Antibody variants modelled against Arachis thioredoxin

The target was thioredoxin from Arachis: MCGTAITEINETQFNDTVLKANRSVLVEFVANWCGPCRLISPTMESLTQEYEDRLTVTKVDHDANPRLIEEYKVYELPTLIHFKNGQEVPESRRESAITKVKLKDYVDALLESISIS

The starting antibody Fv, numbered sequentially along each of VH and VL: VH: QVQLVQSGGEVKKPGASVKVSCKASGYTSTSSIISWVRQAPGQGLEWMGWIYMSSGSTKYAQKVQGRVSMTIDTHTSTANMELRSLRSDDTAVYYCAKMYFPSSGSDNSYYKFVWGQGTTVTVSS VL: DVVMTQSPLSLPVTLGQPASISCRSSQSLVHSNGRSYLSWFQQRPGQSPRRLIYKVSIRASGVPDRFSGSGSGTDFTLKISRVEAEDVGVYYCMQDSHTPYTFGGGTKVEIK

Every structure and outcome here was computed, and none rests on a binding measurement.

1. The first replacement was VL N33S, in CDR-L1, where the asparagine lay against target R93. It was predicted to strengthen binding, and the variant became the reference. The serine stayed against R93 while its backbone hydrogen-bonded to target E88 and the backbone of E91. Nearby, VL S32 gained a hydrogen bond to E88 and VL H31 met target Y72. The smaller side chain probably let the two loops approach closely.

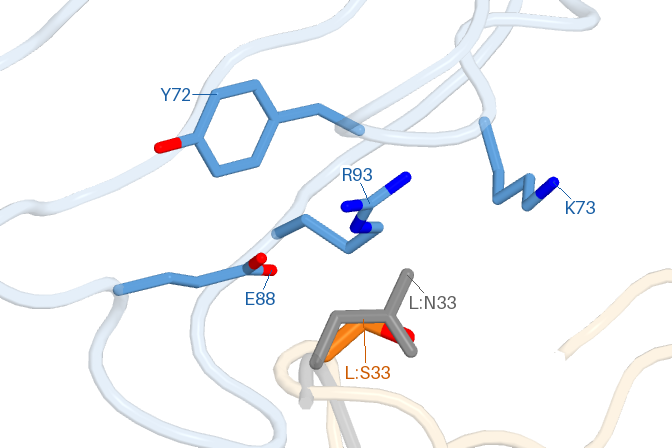
VL N33S with target Y72, K73, E88 and R93; close-ups show the old side chain in gray, the new one in orange and target residues in blue. Dashes in these pictures mark polar contacts in a single prediction; the text counts only contacts that most of the models share.

2. VL R35Y replaced a CDR-L1 arginine that rested on target R93 and formed a salt bridge with E95. The modelled interface improved, and this replacement joined the reference. The tyrosine kept the R93 contact without the salt bridge, and VH Y110 gained contact with target Y75. A neutral aromatic ring may suit an arginine neighbour better than another positive charge does.

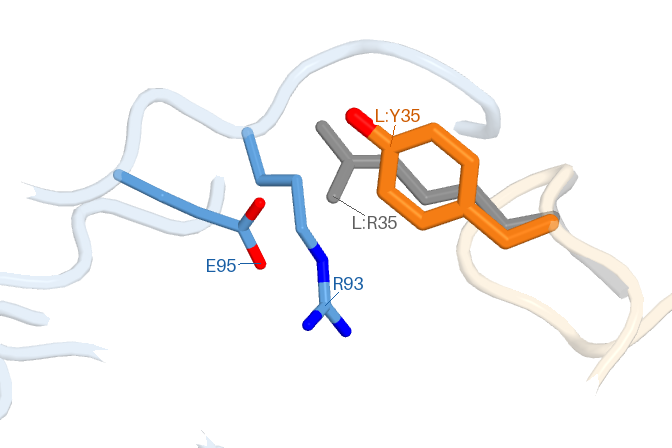
VL R35Y beside target R93 and E95.

3. This variant combined VH T30K, Y52R and Y110K with VL Y101N. VH T30 had grazed target D63, VH Y52 lay on P66, VH Y110 lay on Y75 and E76, and VL Y101 brushed E70 and K73. The set was predicted to be tolerated, and the reference stayed. VH R52 only skimmed target E70, VH K110 skimmed E76, and the other two made no lasting contact. New positive charges near acidic residues might have offset the lost packing, but the individual effects could not be separated.

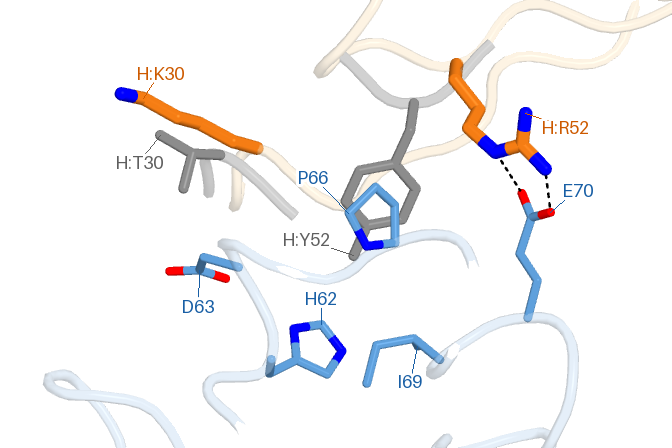
VH Y52R and T30K near target H62, D63, P66, I69 and E70.

4. VH S103A removed the hydroxyl from a CDR-H3 serine in slight contact with target W33. Predicted binding was about the same, so the reference was kept. The alanine had no stable contact, suggesting that the serine had contributed little.

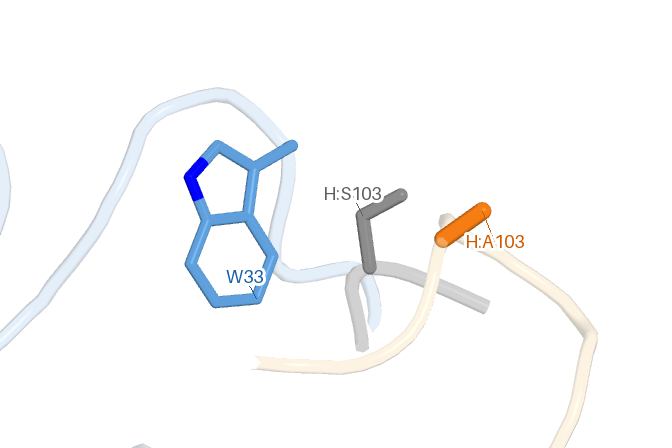
VH S103A with target W33.

5. VH S109G removed a CDR-H3 side chain at a position that lightly touched target Y75, E76 and S96. The result was a predicted loss, and the variant was dropped. The glycine grazed target E76, L77 and S96, while VH W50 left target E70 and VH Y110 left Y75. Glycine allows more backbone conformations, so it may have loosened the loop.

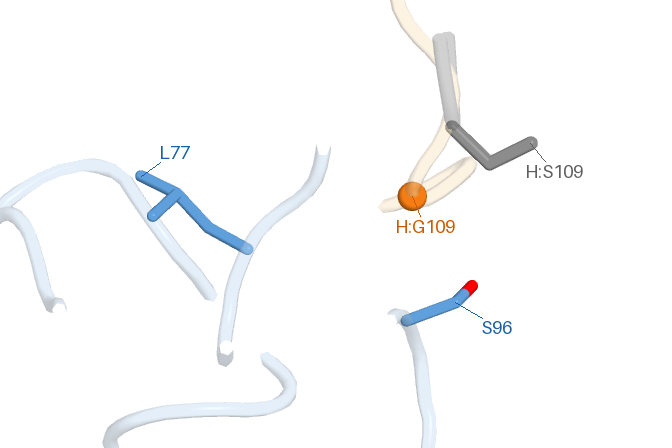
VH S109G near target L77 and S96.

6. VH Y52F took the hydroxyl off the CDR-H2 ring that rested on target P66. It was predicted to be neutral and was not adopted. Phenylalanine held the same contact, although VH Y110 lost its packing on target Y75. The ring alone seemed sufficient against the nonpolar proline.

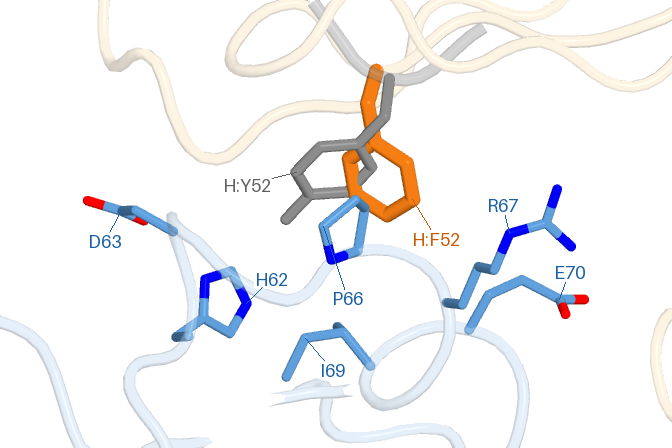
VH Y52F among target H62, D63, P66, R67, I69 and E70.

7. VH S57Y in CDR-H2 came together with VH P102I, S104A and Y111R in CDR-H3. Beforehand, VH S57 just reached target P66, VH P102 just reached W33, VH S104 had no consistent partner, and VH Y111 lay on target Y75. The combination was predicted to be advantageous and became the reference. VH Y57 covered target P66 and R67, and VH R111 remained on Y75. VH I102 packed against target E76 and made backbone-to-backbone hydrogen bonds with Y75 and L77. VH A104 also paired with the L77 backbone and nestled against target S96 and A97. VH Y52 gained contacts with target H62 and D63, whereas VH F101 left E76 and L77, and VL Y37 left Y75. Proline lacks a backbone NH, so replacing it plausibly helped CDR-H3 pair with the target loop, though no single replacement could be credited.

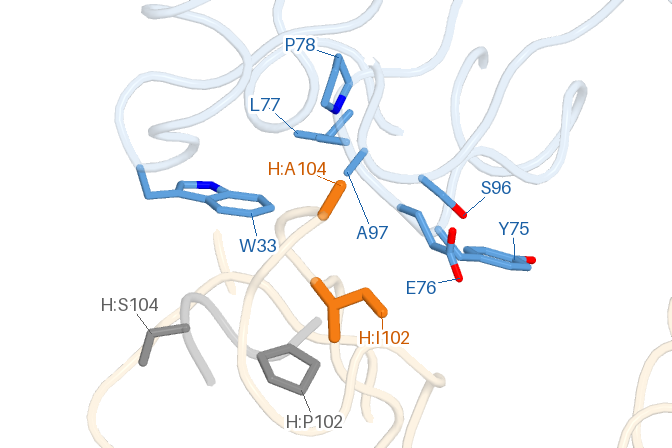
VH S104A and P102I with target W33, Y75, E76, L77, P78, S96 and A97, the old binder superimposed on the new pose.

8. VH Y100I was combined with VL S32T, S33V and G34M. VH Y100 had skimmed target Y75, VL S32 hydrogen-bonded to E88, VL S33 bonded to E88 and E91 and lay on R93, and VL G34 brushed P90 and E91. The modelled interface deteriorated sharply, and the variant was discarded. VH I100 had no persistent contact and VL T32 scarcely reached target E88. VL V33 packed on target Y72, E88 and R93, and VL M34 on P90, but the hydrogen bonds to E88 and E91 were gone, as was that from VL T99 to E70. Extra bulk at the CDR-L1 tip may have prevented a close backbone fit.

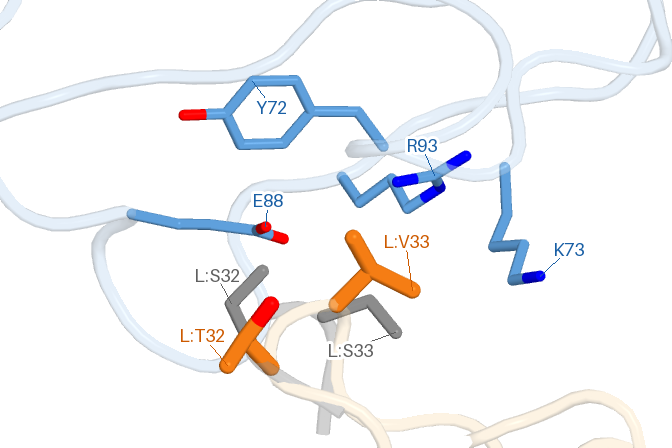
VL S33V and S32T with target Y72, K73, E88 and R93.

9. VH S31W and I102F were made alongside VL G34T and Y35N. VH S31 had hydrogen-bonded to target W33 and D63, VH I102 paired with Y75 and L77, VL G34 grazed P90 and E91, and VL Y35 rested on R93. A large predicted loss followed, leaving the reference in place. VH W31 touched target W33 without the hydrogen bonds, and VH F102 packed on H62, I69, V74 and Y75 without the backbone pairing. VL T34 brushed target P90, VL N35 lost contact, and the bonds from VL S32 to E88 and VL S33 to E91 disappeared. New packing apparently could not repay these losses, whichever replacement mattered most.

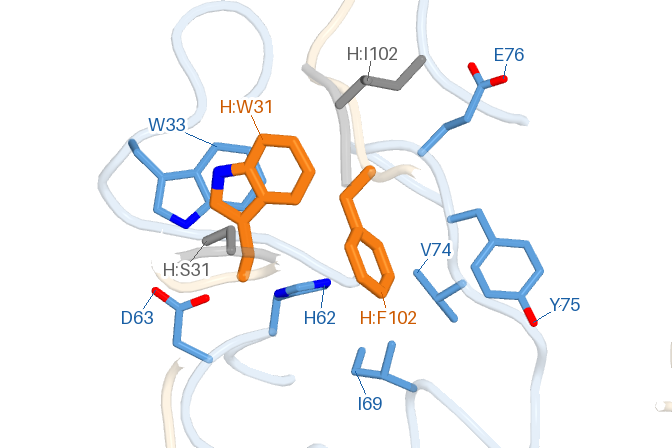
VH I102F and S31W with target W33, H62, D63, I69, V74, Y75 and E76.

10. VL Y37I replaced a CDR-L1 tyrosine that lay along target K73. It was predicted to weaken binding greatly and was not kept. Isoleucine still touched K73, and VH Y52 lost its packing on target D63, too little to explain so large an effect. The flat ring may have supported the lysine or neighbouring antibody loops in a way a branched side chain could not.

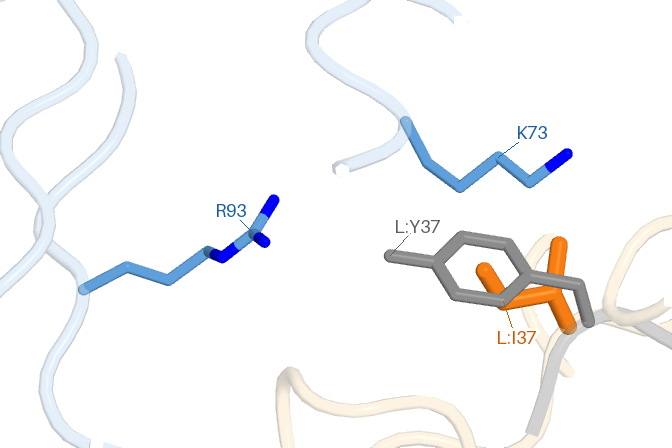
VL Y37I with target K73 and R93.

11. VH Y100F altered a CDR-H3 residue in marginal contact with target Y75. The prediction hardly moved, and the reference stood. Phenylalanine was equally marginal, so the hydroxyl seemed dispensable. Elsewhere, VH A104 met target E76 and VL D96 bonded to Y75, while VH Y52 lost a hydrogen bond to H62 and its packing on D63.

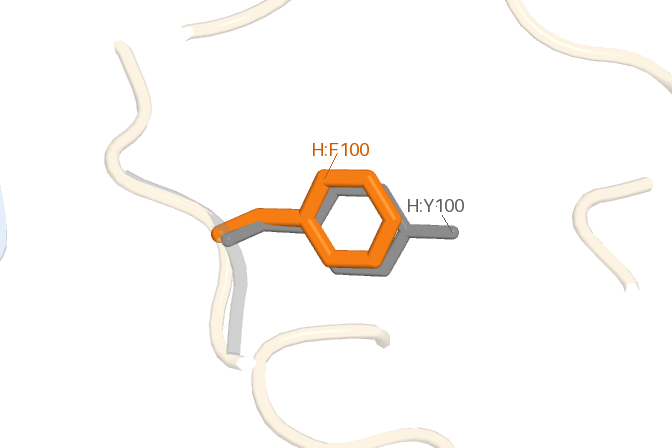
VH Y100F, with no target residue close enough to be drawn.

12. VH G105S added a side chain to a CDR-H3 position that brushed target A97. This was predicted to be tolerated but was not carried forward. The serine only skimmed target S96, consistent with a position at the rim of the interface.

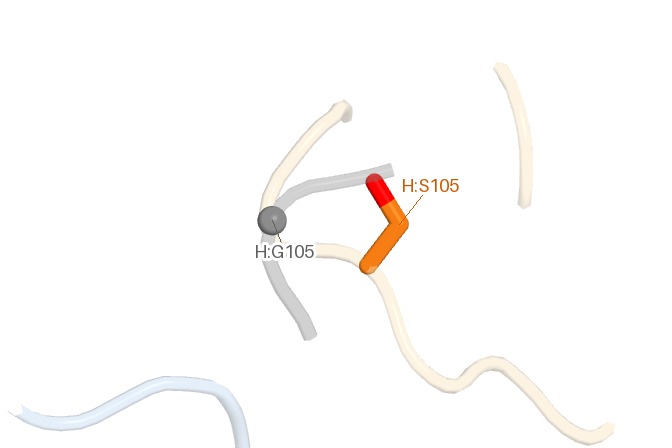
VH G105S, with no target residue near enough to appear.

13. VH S103A was tried in the current reference, where the serine now packed on target W33. The modelled interface was about as good as before, and the reference remained. Alanine contacted target W33 and C34, while VL T99 lost its hydrogen bond to E70. As in variant 4, the serine hydroxyl appeared unnecessary.

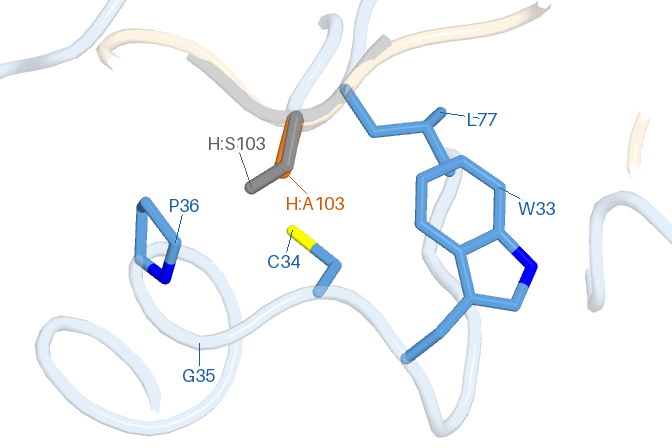
VH S103A beside target W33, C34, G35, P36 and L77.

14. VH Y52F was also repeated, now that the tyrosine hydrogen-bonded to target H62 and packed on H62, D63 and P66. There was neither a predicted gain nor a loss, and tyrosine was retained. Phenylalanine lay on target P66 and I69, and VH A104 gained contact with E76. The hydrogen bonding seemed replaceable by nonpolar packing.

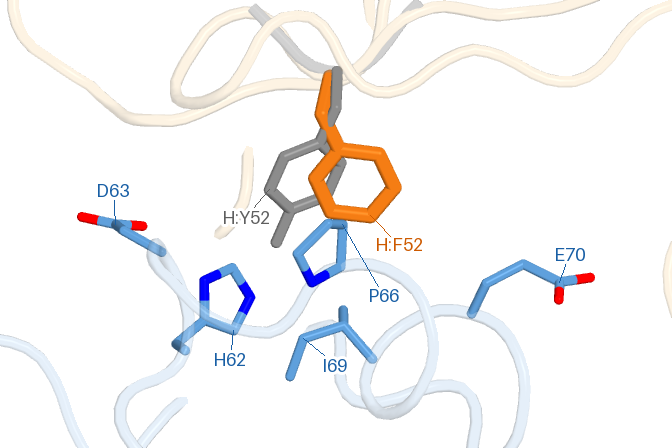
VH Y52F with target H62, D63, P66, I69 and E70.

15. VH Y52V put a short, branched side chain in place of the same tyrosine on target H62, D63 and P66. The replacement was predicted to be damaging and was set aside. Valine scarcely reached H62, and VH Y57 came off target R67. Since phenylalanine had been tolerated, as had arginine within variant 3, this position probably needed a side chain with enough reach.

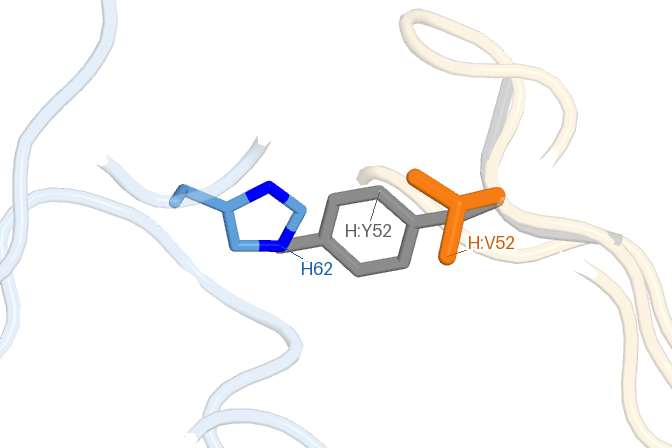
VH Y52V with target H62, the old binder overlaid on the new pose.

16. VL S33T added a methyl group to the serine that lay on target R93 and bonded through its backbone to E88 and E91. Predicted binding fell steeply, so the serine stayed. Threonine packed on target Y72, K73 and R93 but lost those hydrogen bonds. VL S32 left target E88 and VL H31 left Y72, although VL D96 gained a salt bridge with K73. As with valine in variant 8, a branch next to the backbone probably disrupted the close fit.

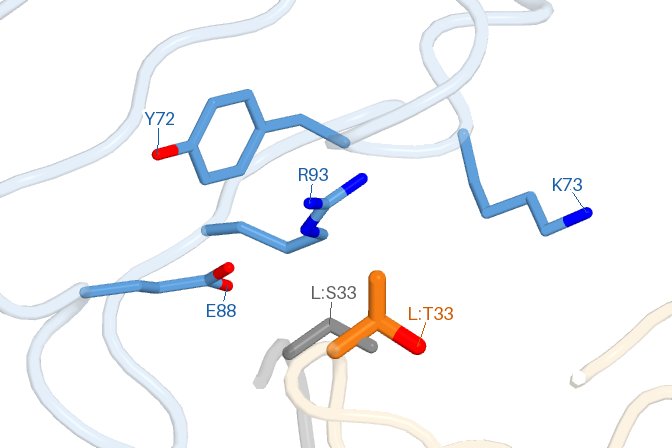
VL S33T with target Y72, K73, E88 and R93.

17. VH S103N placed an amide where the serine rested on target W33. It was predicted to make little difference and was not adopted. Asparagine made only glancing contacts with target W33, Y75, E76 and L77. Together with the alanine variants, this suggested a position that accepted several small side chains.

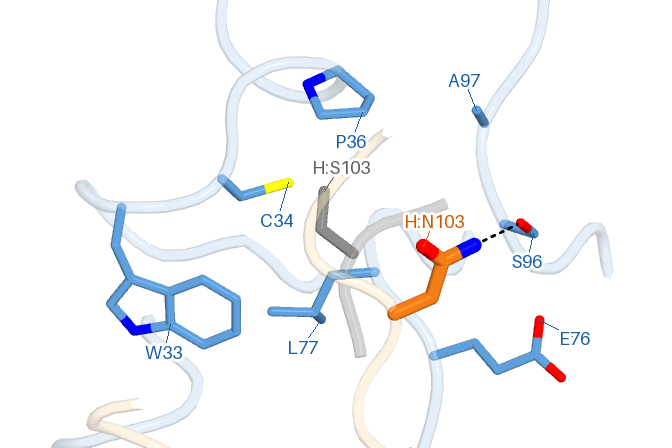
VH S103N among target W33, C34, P36, E76, L77, S96 and A97.

The best design overall was variant 7, carrying VL N33S and R35Y with VH S57Y, P102I, S104A and Y111R. It was predicted to bind far better than the starting antibody, with a confidently modelled interface.

Its sequence was: VH: QVQLVQSGGEVKKPGASVKVSCKASGYTSTSSIISWVRQAPGQGLEWMGWIYMSSGYTKYAQKVQGRVSMTIDTHTSTANMELRSLRSDDTAVYYCAKMYFISAGSDNSYRKFVWGQGTTVTVSS VL: DVVMTQSPLSLPVTLGQPASISCRSSQSLVHSSGYSYLSWFQQRPGQSPRRLIYKVSIRASGVPDRFSGSGSGTDFTLKISRVEAEDVGVYYCMQDSHTPYTFGGGTKVEIK

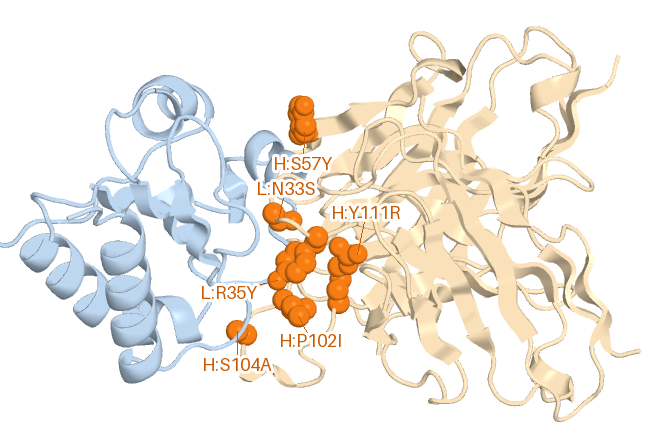
The whole final complex, with the target in pale blue, the binder in pale orange and side chains that differ from the start as orange spheres.

For this target, the predictions favored close backbone contact with two loops. At target Y75 to L77, CDR-H3 paired through VH I102 and A104, with VH M99, F101 and R111 around Y75, although these side-chain choices were not tested singly. At target E88 to R93, the preference was for small, unbranched serine at VL 33, with neutral tyrosine at VL 35 against R93. Beside target K73, VL 37 strongly favored tyrosine over isoleucine. The helical patch around target P66 suited a large side chain at VH 52, with tyrosine and phenylalanine equally acceptable, and also accommodated VH Y57.

The predictions argued against branching at VL 33, valine at VH 52 and glycine at VH 109. They also disfavored combinations that enlarged the CDR-L1 tip and traded hydrogen bonds for packing. Modest replacements at VH 100, 103 and 105 were tolerated but offered no predicted gain.